The target is a bacterial YCII-related domain-containing protein.

Target sequence: MTTLFAIHALDRDGALPVRLAHYDAHKAFLSDTSAHGVRIVMSGPLMSDDGEAMIGSLFLVEAPDRSHVEAFNRADPFHAAGIWRAVTITRFLRRQG

Starting binder sequence: DRELQETLAAVLAAPEEEVPRLAPRLAELFERLAAREARGEAPPGSLRELYSVVGKLYAEAIKRGSPALTAIAERLLKIAIRQ

All structures and effects described here were predicted by computation and evaluated at the binding interface; none was measured.

## Candidate 1

The replacements G55->L + K56->H, both in helix 3 of the binder, scored below the starting design, which served as the first parent. Leucine added a nonpolar side chain where glycine had none, and histidine replaced a long, positively charged lysine. Neither binder could be placed reliably on the target, so contacts could not explain the difference.

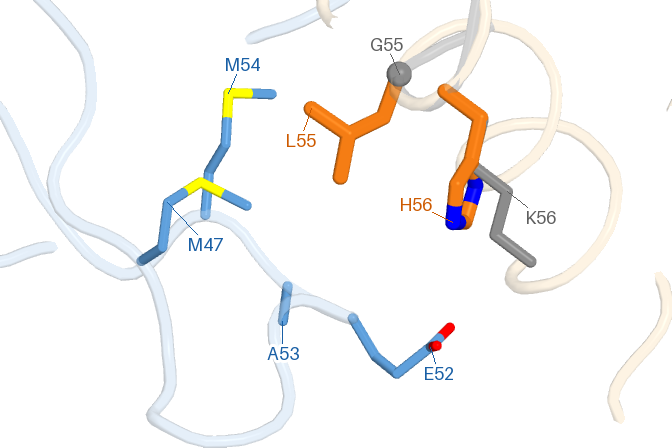
G55->L + K56->H near target M47, E52, A53 and M54, with the parent laid onto the candidate's pose, old side chains in gray, new ones in orange and target residues in blue. Throughout, dashed lines are the polar contacts of just the one model drawn; the text goes by what most predictions agree on, which may be fewer bonds.

## Candidate 2

With G55->Y alone, predicted affinity fell. Tyrosine put a large aromatic ring and a hydroxyl group on helix 3, but the binding arrangement remained uncertain, and no target partner could be assigned to either.

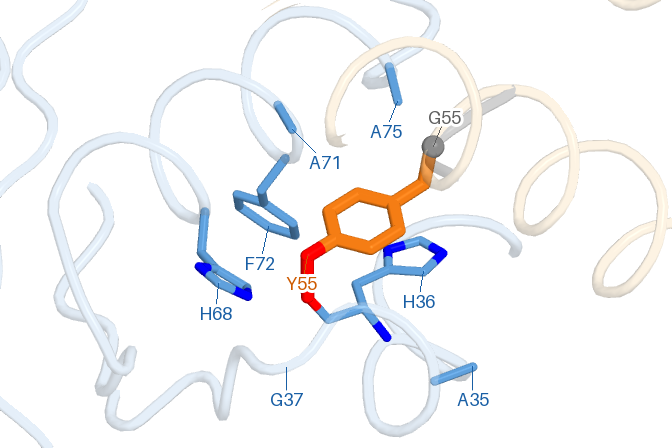
G55->Y with target A35, H36, G37, H68, A71, F72 and A75, the parent overlaid on the candidate's pose.

## Candidate 3

The pair G55->M + R82->H was inferior to the parent by the score. It combined a flexible, nonpolar methionine in helix 3 with a shorter, mostly neutral side chain in place of an arginine in helix 4. The modelled complex was unreliable, and the two effects could not be separated.

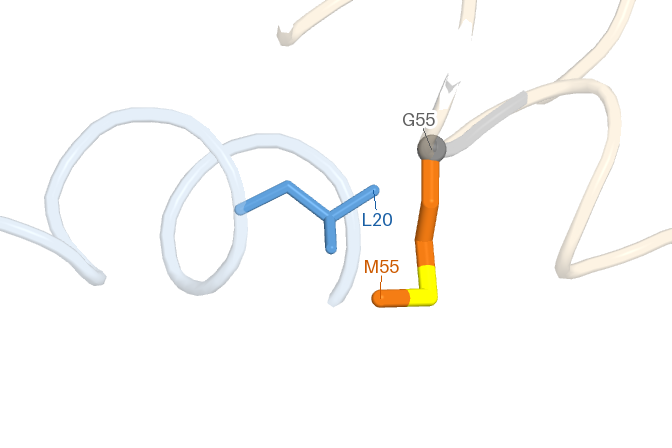
G55->M beside target L20, with the parent superimposed on the candidate's pose.

## Candidate 4

Predicted affinity decreased with Y51->I + G55->Y. In effect, these replacements moved a tyrosine one turn along helix 3 and left a branched aliphatic residue in its former place. The binder still lacked a well-defined position on the target.

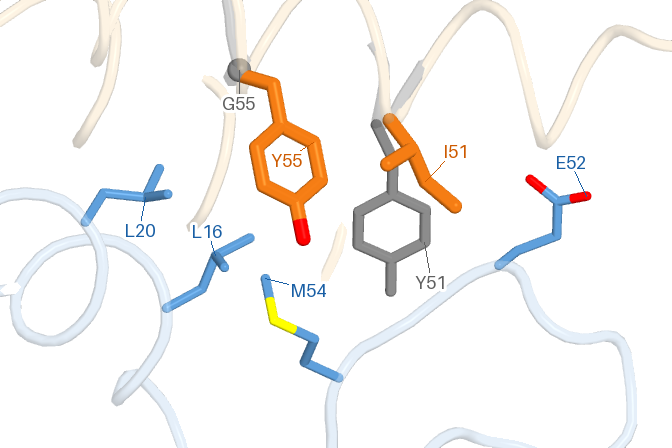
Y51->I + G55->Y with target L16, L20, E52 and M54, the parent laid onto the candidate's pose.

## Candidate 5

Y58->W was predicted to destabilize the complex. Tryptophan kept this helix 3 position aromatic while enlarging the ring system and removing the hydroxyl. Without a trustworthy structure of either complex, it was unclear which difference mattered.

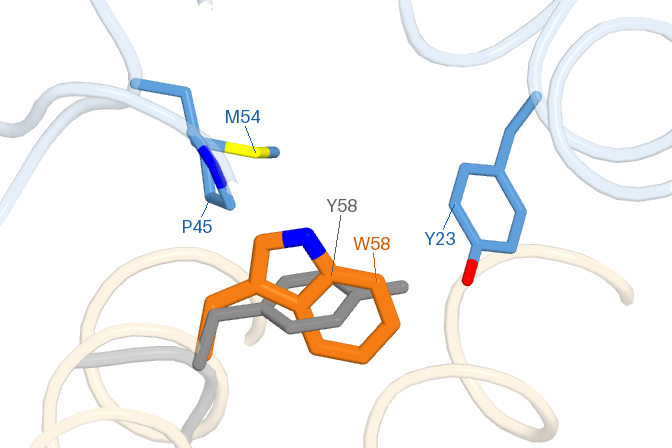
Y58->W with target Y23, P45 and M54, the parent overlaid on the candidate's pose.

## Candidate 6

The candidate carrying A59->Y scored below the parent. A small residue that favors helix formation gave way to a bulky aromatic one in helix 3. The docking was again too uncertain to supply an explanation.

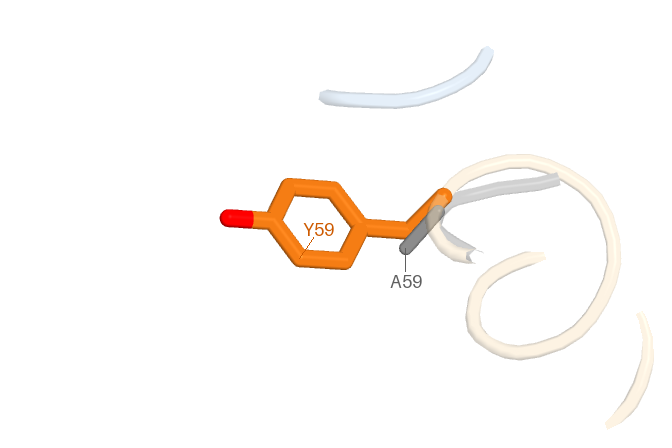
A59->Y, with the parent laid onto the candidate's pose and no target residue close enough to draw.

## Candidate 7

When G55->Y + K56->N were introduced together, predicted affinity fell. Helix 3 gained a ring at one position and exchanged a positive charge for a short, neutral amide at the next. No dependable contacts emerged. Because the tyrosine had also been unfavorable alone, the result said little about the asparagine.

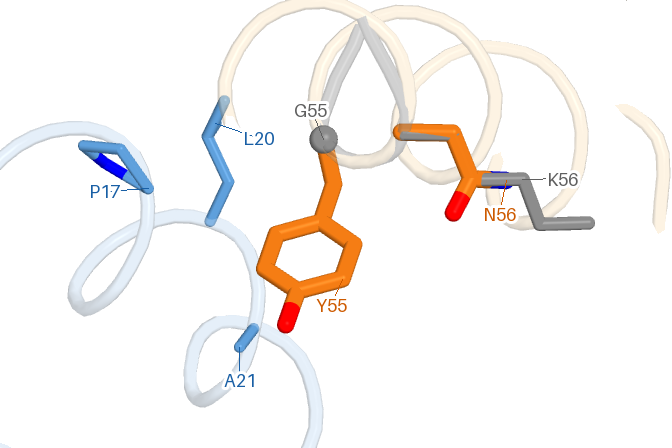
G55->Y + K56->N with target P17, L20 and A21, the parent superimposed on the candidate's pose.

## Candidate 8

G55->I was inferior by the score, and the starting design remained the parent. The binder's placement was still in doubt. However, every candidate with leucine, tyrosine, methionine or isoleucine at binder position 55 had now scored below the parent, suggesting that bulk was poorly tolerated there.

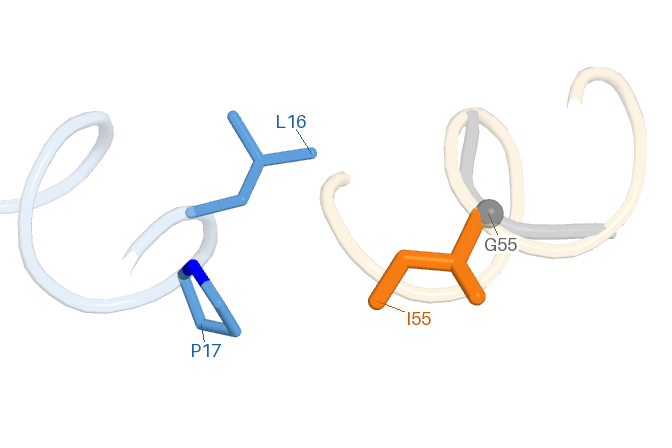
G55->I near target L16 and P17, with the parent laid onto the candidate's pose.

## Candidate 9

With Y51->W + K56->N, predicted affinity rose sharply. For the first time, the binder adopted a well-defined position on the target. Binder W51 lay against target L20 and Y23, both helical residues, and against M54 in a target loop. Binder N56 formed a hydrogen bond to target D24.

A broad indole ring suits such a patch of aliphatic and aromatic side chains, and an amide is a natural hydrogen-bond donor to a carboxylate. Either or both could have produced the gain, since neither replacement was tested alone. Both were carried forward in the new parent.

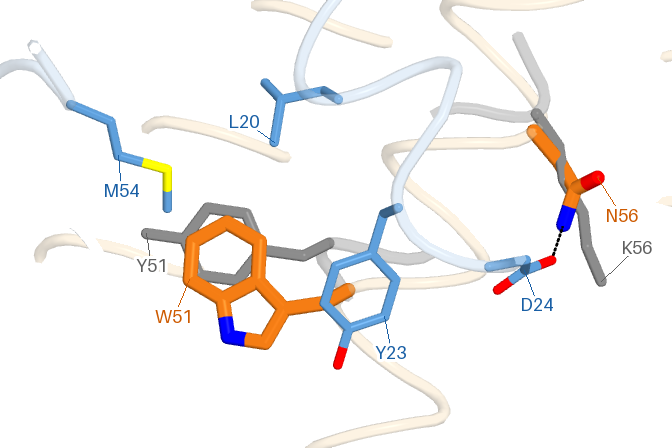
Y51->W + K56->N with target L20, Y23, D24 and M54.

## Candidate 10

R48->A, in helix 3, scored below the new parent. The binder's arginine had rested against target Y23, whereas alanine contacted target K27 instead. A methyl group beside that lysine probably did not compensate for losing the interaction with the tyrosine.

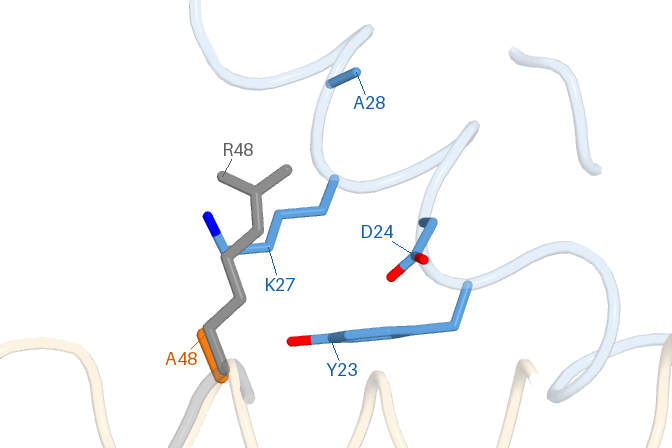
R48->A with target Y23, D24, K27 and A28.

## Candidate 11

N56->F was predicted to destabilize the complex severely. In the parent, binder N56 was hydrogen-bonded to target D24; with phenylalanine, the binder could no longer be placed reliably. The phenyl ring could not supply that bond, and its nonpolar bulk was probably a poor neighbor for a charged carboxylate.

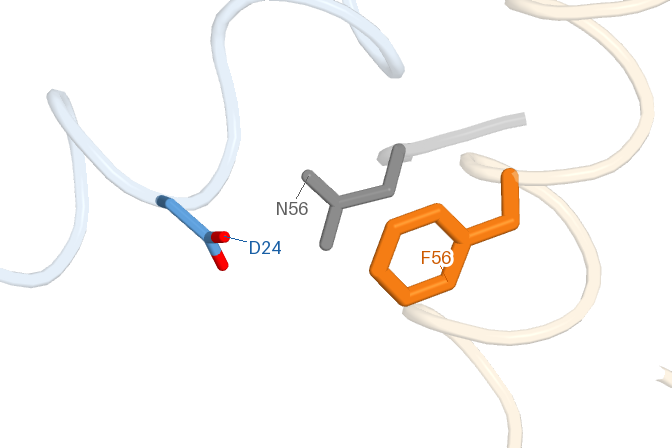
N56->F beside target D24.

## Candidate 12

The helix 3 replacements A59->I + I62->Y brought a large decrease in predicted affinity. Binder A59 had fitted against target A21, and binder I62 against target P17 and V18. After both were enlarged, the binding arrangement became uncertain. Crowding against the target helix was a plausible cause, although it could not be attributed to either replacement individually.

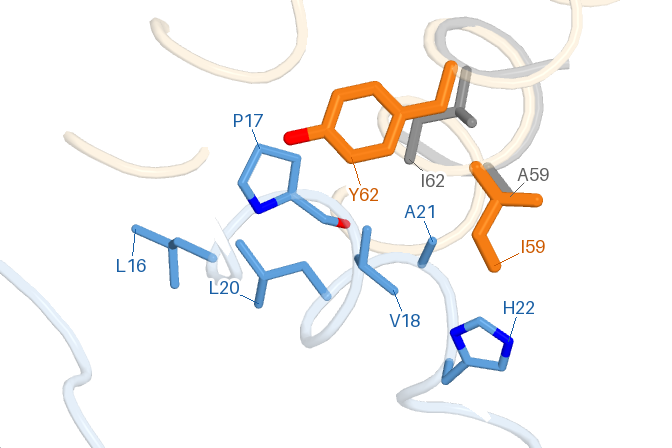
A59->I + I62->Y with target L16, P17, V18, L20, A21 and H22, the candidate laid onto the parent's pose.

## Candidate 13

By the score, R48->I was inferior to the parent. Like alanine, isoleucine contacted target K27 and gave up the contact that arginine had made with target Y23. Additional nonpolar surface at this binder position apparently could not make up for that loss.

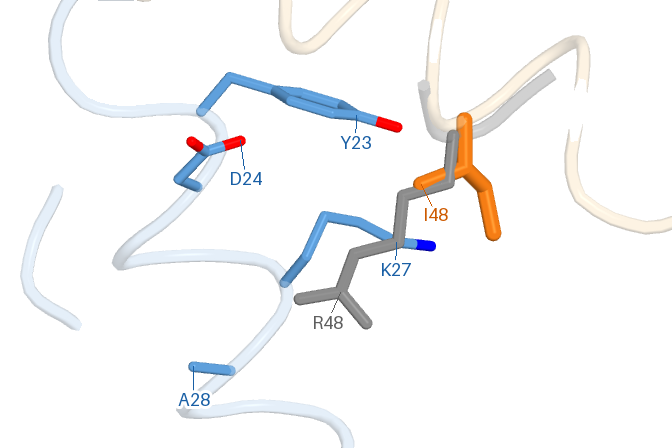
R48->I with target Y23, D24, K27 and A28.

## Candidate 14

The charge reversal R48->D was predicted to stabilize the complex. Where arginine had simply lain against target Y23, aspartate formed a hydrogen bond to it. The new side chain also sat against target K27 and made a salt bridge with it.

The carboxylate probably succeeded because it satisfied both neighbors, accepting a bond from the tyrosine hydroxyl while complementing the lysine's positive charge. Arginine, alanine and isoleucine could not offer this combination. D48 joined W51 and N56 in the parent.

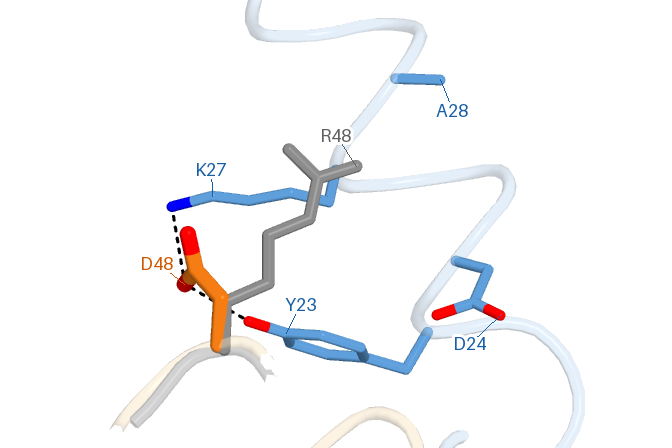
R48->D with target Y23, D24, K27 and A28.

## Candidate 15

D48->F + N56->Q scored far below the parent. Binder F48 remained against target K27, but the salt bridge and the hydrogen bond to target Y23 were gone. Binder Q56 only grazed target D24, without the hydrogen bond that asparagine had made. Glutamine carries the same amide on a chain one methylene longer, which may have spoiled the geometry. The share of the loss due to each replacement was unresolved.

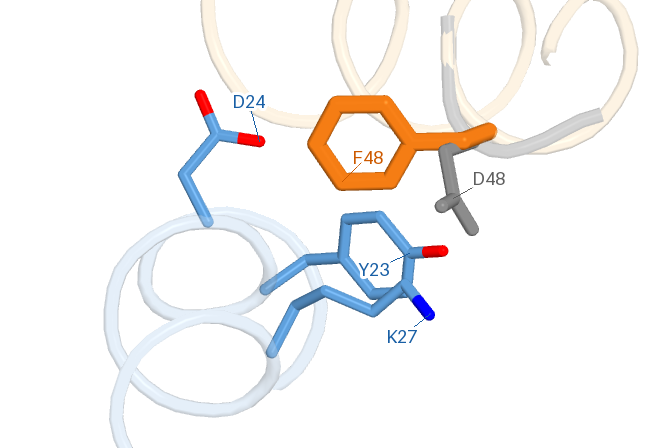
D48->F with target Y23, D24 and K27.

## Candidate 16

When G55->L was made alone in the current parent, predicted affinity fell steeply. Binder G55 had been in light contact with target L20 and A21, and the leucine variant had no dependable binding orientation. Glycine probably allowed helix 3 to approach the target helix closely, leaving too little room for a large side chain. This reading also agreed with the earlier replacements at the position: sparse contact need not mean that there is a cavity to fill.

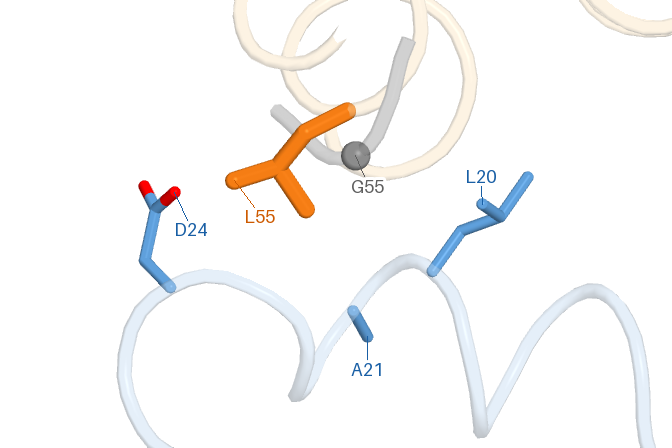
G55->L with target L20, A21 and D24.

## Candidate 17

S52->D, in helix 3, was greatly inferior by the score. Binder S52 had nestled against target Y23 and formed a hydrogen bond to target D24. With aspartate, the modelled complex became unreliable. The likely reason was that a small hydrogen-bond donor had become a negative charge facing another negative charge. Thus the residue that suited binder position 48, beside a target lysine, was unfavorable only one helical turn away.

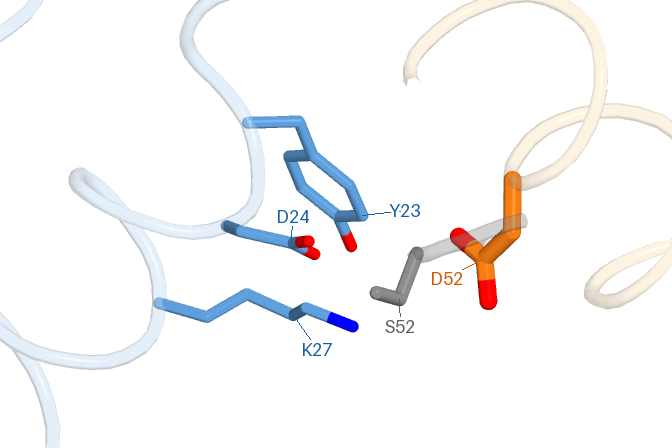
S52->D with target Y23, D24 and K27.

## Candidate 18

In helix 4, I81->R was predicted to destabilize the complex strongly. Isoleucine had packed against target M47, in a strand, and target E52, in a loop. Arginine merely brushed target E52 and A53, and formed no salt bridge despite the nearby glutamate.

Contacts also disappeared elsewhere, between binder I62 and target P17 and V18, and between binder L77 and target L20. These losses suggested that exchanging a compact nonpolar residue for a long, charged one had shifted the seating of the binder.

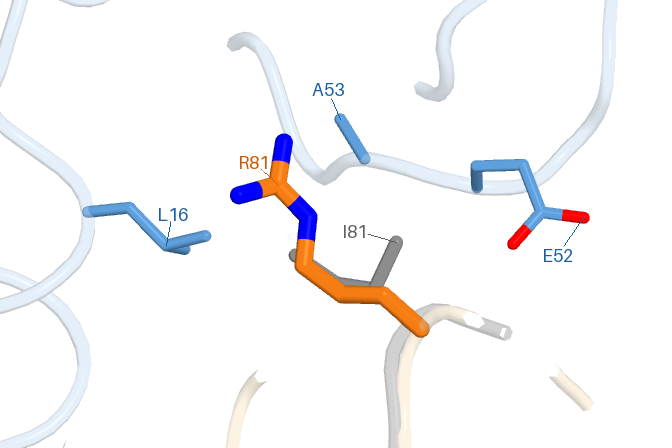
I81->R with target L16, E52 and A53, the parent overlaid on the candidate's pose.

## Candidate 19

Predicted affinity increased with L77->Y, also in helix 4. Leucine had contacted target L20. Tyrosine preserved that contact, extended the packing to target L16, and formed hydrogen bonds to the backbone of target E52 and M54. Both parts of the side chain appeared useful, with the ring covering the leucines and the hydroxyl reaching polar main-chain groups in the loop. The replacement was retained.

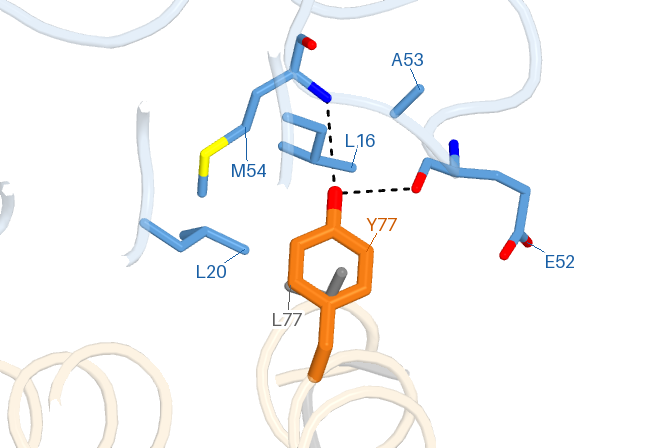
L77->Y with target L16, L20, E52, A53 and M54.

## The resulting design

Candidate 19 was the best of the series. It carried R48->D + Y51->W + K56->N + L77->Y and scored far above the starting design.

Final binder sequence: DRELQETLAAVLAAPEEEVPRLAPRLAELFERLAAREARGEAPPGSLDELWSVVGNLYAEAIKRGSPALTAIAERLYKIAIRQ

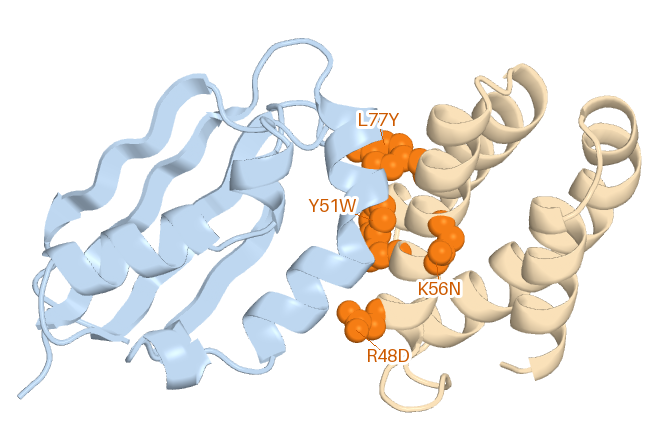
The whole final complex, with the target in pale blue, the binder in pale orange and the side chains that differ from the start as orange spheres.

The predictions favored a binder that used helices 3 and 4 to cover the nonpolar surface around target L20. Three aromatic binder residues converged there: W51 also reached target Y23 and M54, Y58 reached target P17 and A21, and Y77 reached target L16 while hydrogen-bonding to the loop backbone. Aliphatic residues completed the packing, with binder A59 against target A21, binder I62 against target P17 and V18, and binder I81 against target M47.

Beside this patch, the predictions favored short polar side chains matched to their partners. Aspartate at binder position 48 engaged target Y23 and K27, while the neutral hydrogen-bond donors at binder positions 52 and 56, serine and asparagine, engaged target D24. Glycine was preferred to every alternative tried at binder position 55.

The binder changes to avoid, according to these predictions, were bulk at position 55, a nonpolar residue at 48, a negative charge at 52, a phenyl ring at 56, joint enlargement of 59 and 62, and arginine at 81. Larger side chains appeared in improved designs only where they met nonpolar target surface and the binder's hydrogen bonds to the target were in place.